Mutating a minibinder against a bacterial response regulatory domain

The most distinctive residue of the site was an exposed phenylalanine, lying beside a pair of leucines in a greasy patch edged with charged side chains. It belonged to the target, a bacterial response regulatory domain-containing protein.

Target sequence: MARVLALVPDLLFGSRVQAALENAGHIVELVAEPGHVADRLRDQPHVAVLVVDLTSDELDGAALVRSLSGSGALGGIRTLGFFSHVDTATRERAEHAGFDMVVPRSRMAREGADLLARLVGQAPPAVR

Starting minibinder: MSRFERLWREVKPEIEGLSPEQKLDAKAAFEFLYKQMFGKREGRSLEEVEREFIEGIRDLFRNIDKYEDQLEDFSPEEREEARRLE

Co-folded model of the target and the binder:
Amino acid sequence: MARVLALVPDLLFGSRVQAALENAGHIVELVAEPGHVADRLRDQPHVAVLVVDLTSDELDGAALVRSLSGSGALGGIRTLGFFSHVDTATRERAEHAGFDMVVPRSRMAREGADLLARLVGQAPPAVR
Amino acid sequence: MSRFERLWREVKPEIEGLSPEQKLDAKAAFEFLYKQMFGKREGRSLEEVEREFIEGIRDLFRNIDKYEDQLEDFSPEEREEARRLE
């Protein structure tokens, strides 16, 4: 069981992600506005995972995570991004931004609870 | 009239021009979002939830081609149950 903040502006997919993770026993809060993420992370110190929708043209989730990491707002929070599988540029930008896990949207739809469990059960990649 | 029936009546005209398959997907999405959004409000007023729901449903119905990948996630069982929605 983990607390999850999910930046998924799309109502249908955001609701599906929330339902799947809550059925697995997690506590999920959806956020539609990227500008609210830092405040929500600060106000909820037990958030373990930030989920970011990278399929939206209106939301630069890689830039957001890079900014949060650079300001220290993430702390030990793990990051999971999902992207359109045909958009390799977005996958690469997210990996460069330091996401702990990046998966195609279809895997998030089918396997989101398993992916989250694996992410929470692992140490973040170590900086050497 | 129930909230479900009132809200469905409000958006139902938006699907009249859709293909039979798209109408079924639209009905499944309506039922799913209704259960998800009104089954768990977490301190939001009913007015806020209804507004968010209706705005989201209208966007979905008016732009249904954009959501095809997401609509594929509904199971045959979910689609069959939604078929009853008139």

Every structure and outcome here was computed, and no affinity was measured.

In the starting model, the binder's helix 2 lay across target L11, L12, S15, R16 and A19, while helix 3 reached target D10, F13, R16 and R105. Each step mutated the best design so far, called the baseline, and was judged against it.

Step 1. The F32H+D73E variant showed far poorer predicted binding. Binder F32, on helix 2, had rested against target L12, S15 and R16, while D73, on helix 3, formed a salt bridge with that arginine. Although a ring and a negative charge were both retained, the variant could not be placed reliably.

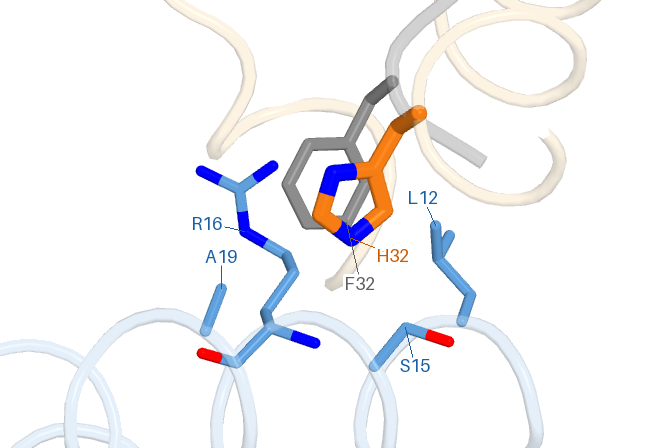
F32H beside target L12, S15, R16 and A19, with the old side chain gray, the new one orange and the target's residues blue. Dashes in these pictures mark polar contacts in a single prediction; some don't hold up in repeat predictions, and the text doesn't count them.

Step 2. Computed affinity following K40E+L71W+D73V turned out much lower. Binder K40 had paired with target E22 and binder D73 with target R16, while L71 only grazed target L12. No convincing complex emerged, perhaps because the mutations reversed one of those charges and removed the other.

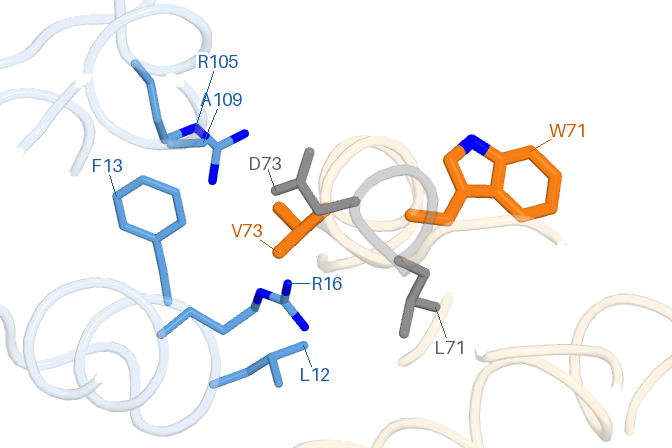
D73V and L71W with target L12, F13, R16, R105 and A109.

Step 3. Following D69E+Q70N, the binder was expected to hold the target far less tightly. Binder Q70 had hydrogen-bonded to target D10 and the F13 backbone, and D69 had a backbone hydrogen bond with target R105. A shorter amide may have fallen short, but there was no dependable structure to check.

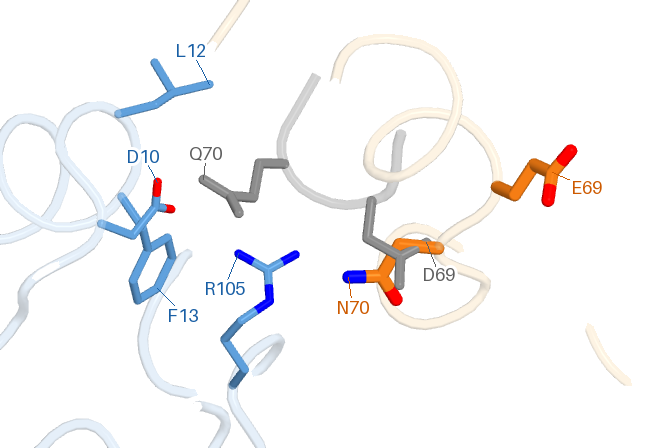
Q70N and D69E laid onto the earlier design's pose, near target D10, F13 and R105.

Step 4. The modelled affinity of D25L+F32H+D73E came out far ahead, and this became the baseline. Binder H32 hydrogen-bonded to target S15 and to the backbone of S15 and R16, while E73 lay against target F13 and A109 and paired with R105. Binder A29, L60 and Y67 gathered around target L12, as M37 and K40 lost their packing. Only D25L separated this from step 1, so it made the difference in this background. The new leucine on helix 2 merely brushed target L12, suggesting that removing a charge near the greasy patch mattered more than direct contact.

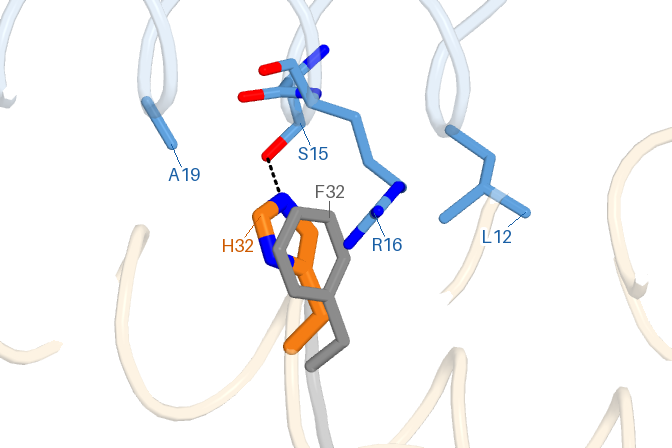
F32H with target L12, S15, R16 and A19.

Step 5. The H32W+G56V+E73Q variant was a weaker predicted binder than the baseline. Tryptophan still hydrogen-bonded to target S15 but lacked histidine's bonds to the backbone, and neutral Q73 gave up the salt bridge to target R105. New packing of binder V56 against target L11 apparently did not compensate.

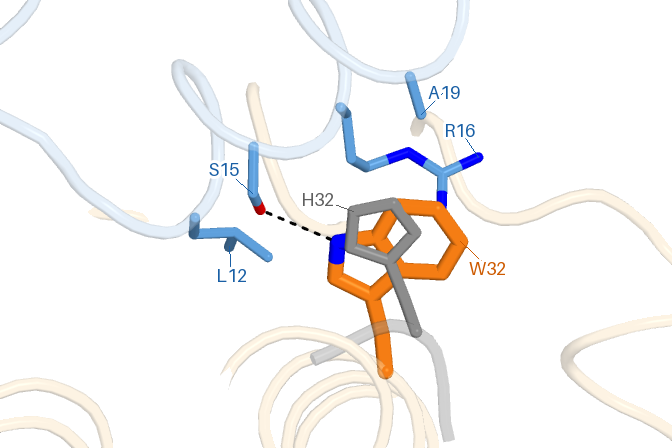
H32W among target L12, S15, R16 and A19.

Step 6. In silico, the affinity of H32Y+E73L declined sharply, and no trustworthy arrangement was found. Tyrosine may have been too long to reproduce histidine's hydrogen bonds, and leucine offered target R105 no counter-charge.

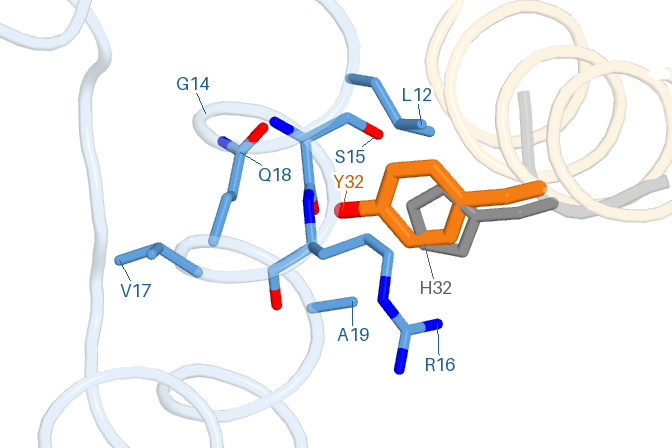
H32Y overlaid on the earlier design's pose, with target residues including S15, R16 and A19.

Step 7. The L25I+H32F variant showed poorer computed binding. Binder I25 made no lasting contact, and F32 covered target L12, S15 and R16 without hydrogen bonds. On helix 3, binder D69 lost its salt bridge to target R105, and Y67 replaced Q70 in bonding to target D10, so the cost may have been spread across the interface.

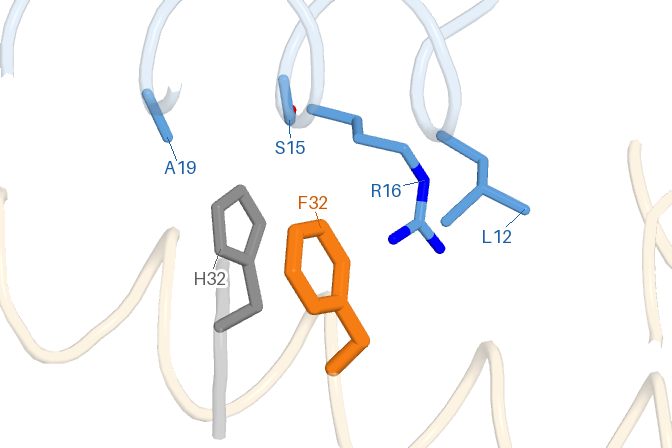
H32F beside target L12, S15, R16 and A19.

Step 8. Predicted affinity following E42D+Q70E+E73L turned out far lower. Binder E70 paired with target R105 but set a negative charge beside target D10, probably turning a hydrogen bond into repulsion. Binder positions 69 and 73 both lost their salt bridges to that arginine, while loop position 42 remained out of contact.

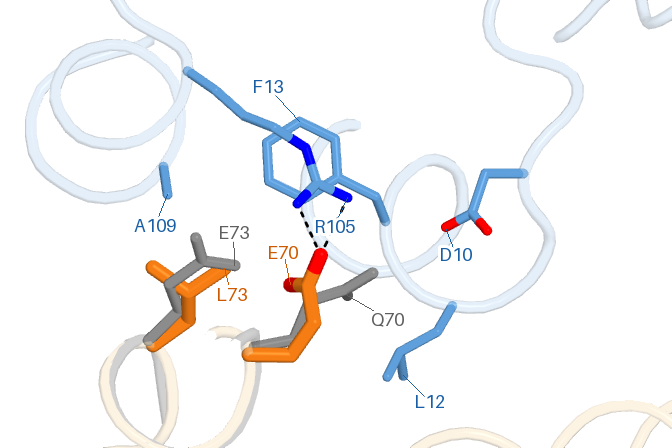
Q70E and E73L with target D10, L12, F13, R105 and A109.

Step 9. Following Q36N+F74A, the design was predicted to bind much less tightly. Binder Q36 had touched target A19, and F74, in the loop after helix 3, had covered target L12 and R16. Losing that ring was a plausible cause, though the complex was too uncertain to inspect.

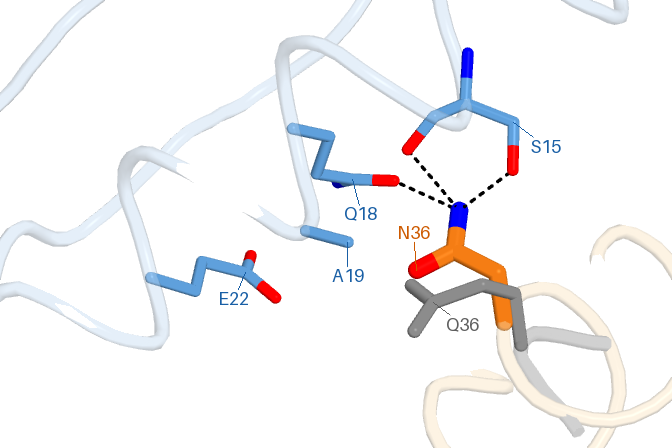
Q36N near target S15, Q18, A19 and E22.

Step 10. Set against the baseline, the computed affinity of L33E+F74Y came out far behind, with no settled binding mode. Binder L33 had nestled against target L11 and L12, where a carboxylate would probably be costly to bury. The hydroxyl added at binder position 74 may also have contributed.

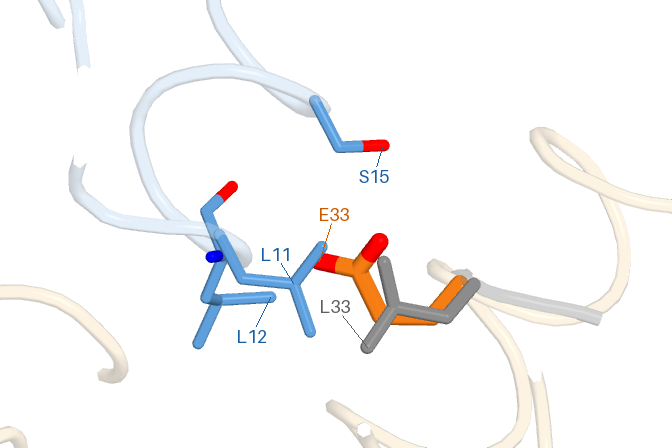
L33E laid onto the earlier design's pose, by target L11, L12 and S15.

Step 11. The A28L+E68L variant was a stronger predicted binder and became the baseline. Neither position, on helices 2 and 3 respectively, contacted the target steadily before or after. Elsewhere, target R16 gained a hydrogen bond from binder Q70 and a salt bridge from E73, while some packing on target L12 and F13 was lost. The effect was presumably indirect, and the contacts did not reveal how it arose.

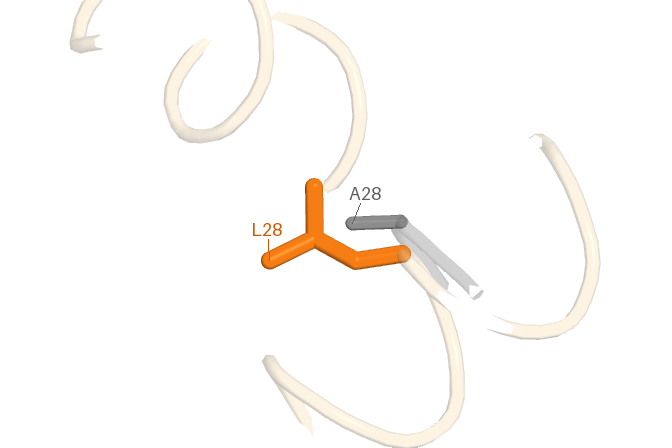
A28L, with no target residue close enough to be drawn.

Step 12. In silico, the affinity of H32F+Y67F+D69S fell steeply, leaving no credible complex. Binder Y67 had leaned on target D10 and L12, and D69 had paired with target R105. Removing the tyrosine hydroxyl, the aspartate's charge and histidine's ring nitrogens together probably stripped away too much polar chemistry.

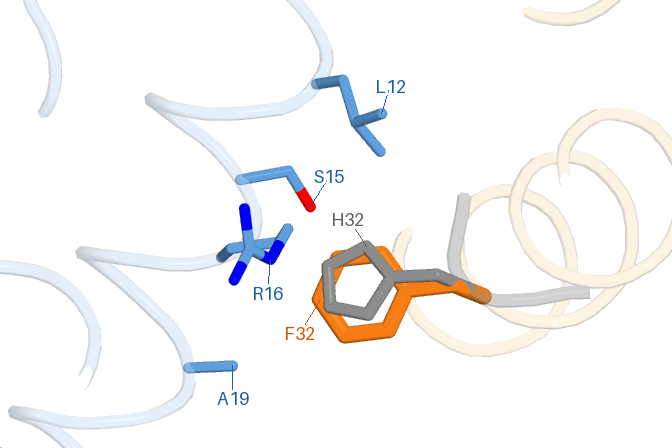
H32F overlaid on the earlier design's pose, with target L12, S15, R16 and A19.

Step 13. The H32L+Q70D+F74Y variant showed much poorer modelled binding. Binder L32 touched target S15 and R16 but could not hydrogen-bond, and Y74 lost touch with target L12. Binder D70 traded its contacts with target D10, L12, F13 and R16 for a salt bridge to R105, seemingly a poor exchange.

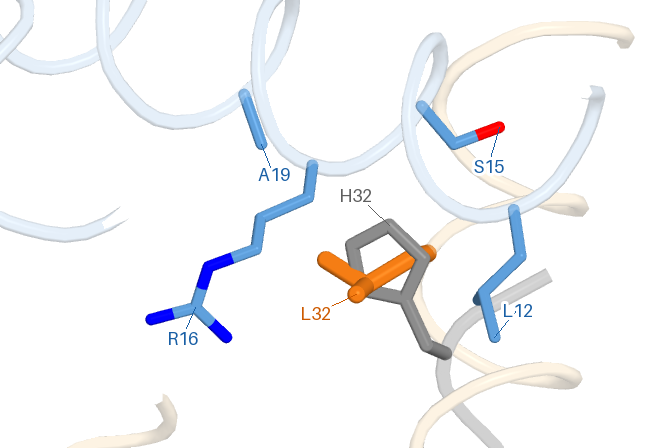
H32L with target L12, S15, R16 and A19.

Step 14. Expected affinity following H32F+L33V+Q70I turned out far lower. Nonpolar contact persisted, with binder V33 against target L11 and L12, and binder I70 against target F13 and A109. However, the hydrogen bonds from positions 32 and 70 vanished along with the salt bridges of binder E73, suggesting that packing could not replace that network.

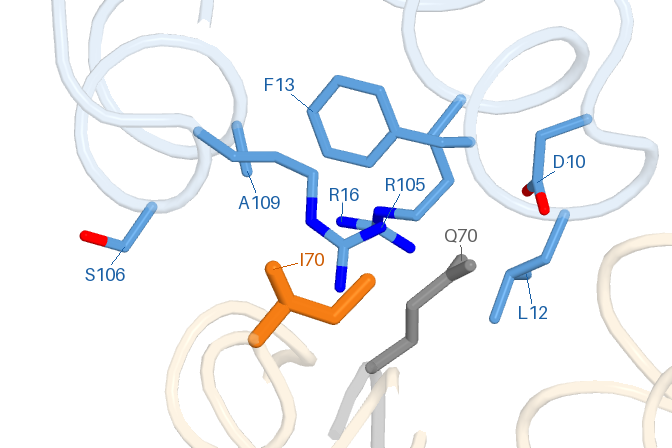
Q70I among target D10, F13, R16, R105 and A109.

Step 15. Following H32L+E73V+F74L, the binder was modelled as gripping the target far less tightly. Binder V73 sat against target S106 and A109 without salt bridges, L32 lacked histidine's hydrogen bonds, and L74 scarcely reached target R16. Binder E78 paired with that arginine instead, apparently to little avail.

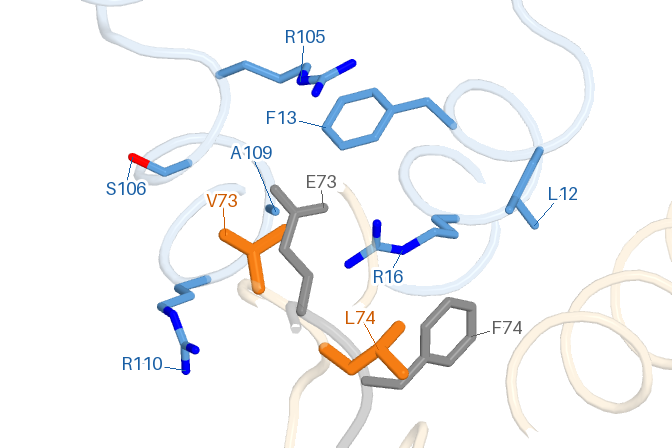
E73V and F74L with target L12, R16, R105, S106 and A109.

Step 16. The predicted affinity of L33Q+D69N+E72M came out about even, and the baseline was kept. Binder Q33 exchanged packing on target L11 for a hydrogen bond to S15, N69 lost the salt bridge to target R105, and M72 made no lasting contact. Either gain and loss cancelled, or neither mattered much.

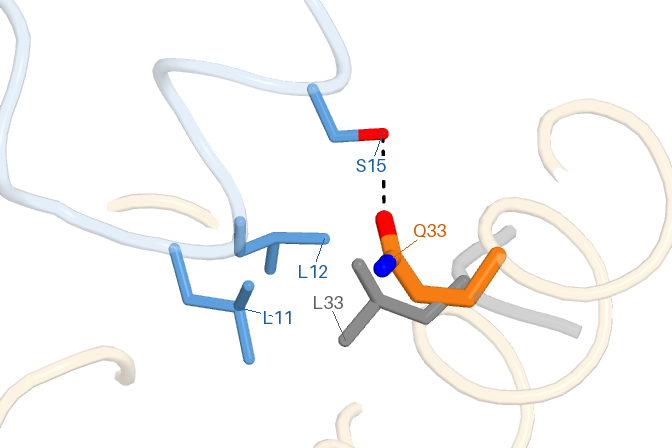
L33Q beside target L11, L12 and S15.

Step 17. The H32F+L68E+E73D variant was a much weaker binder in the prediction. All three mutations restored starting residues. Binder F32 lacked histidine's hydrogen bonds, E68 stayed out of contact, and Q70 lost its bond to target R16. Binder D73 kept the charge but not the salt bridges to target R16 and R105, suggesting that reach mattered.

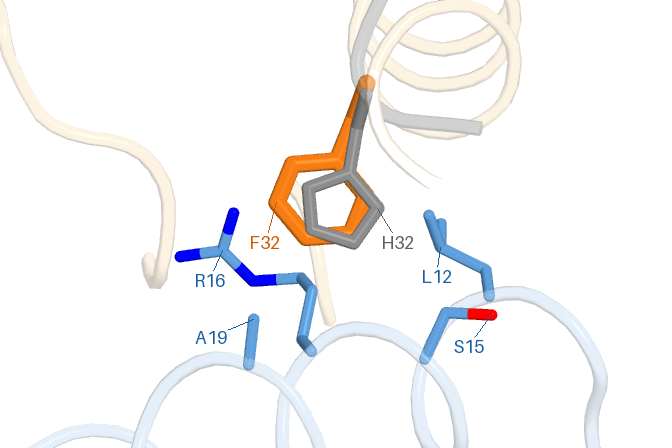
H32F near target L12, S15, R16 and A19.

Step 18. In silico, the affinity of Q36W+D69N+Q70E dropped far below the baseline's, and its placement was unreliable. D69N had been tolerated in step 16, so the likelier culprits were a bulky ring by target A19 or, as in step 8, an acid beside target D10.

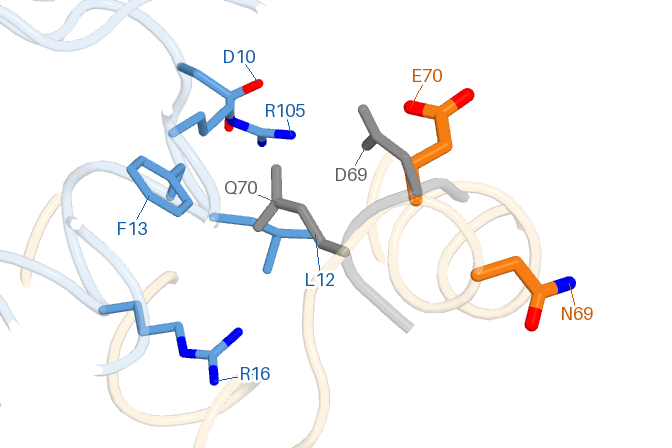
Q70E and D69N with target D10, L12, F13, R16 and R105.

Step 19. The H32F+Q36R+G56H variant showed essentially unchanged predicted binding and was not carried forward. Binder R36 hydrogen-bonded to target Q18 and paired with E22, while binder H56 settled against target L11. These gains may have offset the hydrogen bonds lost at position 32.

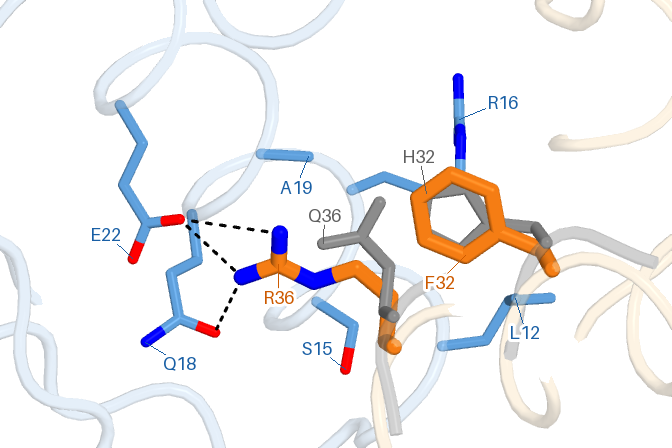
H32F and Q36R with target S15, R16, Q18, A19 and E22.

The best design came from step 11 and carried D25L+A28L+F32H+E68L+D73E. It was predicted to bind far better than the start, with a confidently modelled interface.

Final sequence: MSRFERLWREVKPEIEGLSPEQKLLAKLAFEHLYKQMFGKREGRSLEEVEREFIEGIRDLFRNIDKYLDQLEEFSPEEREEARRLE

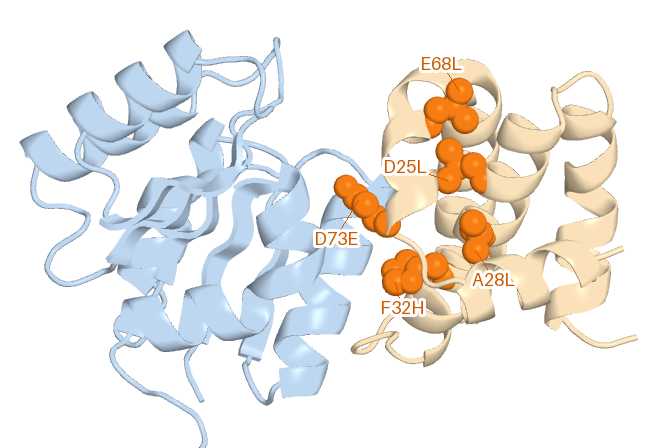
The whole final complex, with the target pale blue, the binder pale orange and side chains that differ from the start as orange spheres.

Overall, the predictions favored nonpolar cover for target L11 and L12, supplied by binder A29, L33, Y67 and F74, with well-matched polar groups around it. They preferred histidine at binder position 32 for target S15 and the adjoining backbone, glutamine at 70 to span target D10 and R16, and glutamate at 73 to reach target R16 and R105. The H32 and E73 pair paid off only once leucine replaced the acid at 25, and leucines at 28 and 68 helped jointly without steady target contact. The rim, where binder Q36, K40 and D69 met target A19, E22 and R105, allowed some variation, including arginine at 36 and asparagine at 69.

The predictions disfavored variants with an acid at binder position 33 or 70, a shorter or uncharged residue at 73, or a replacement for F74, and most of those lacking H32. Because these mutations always came in combinations, each single-position preference remained an inference.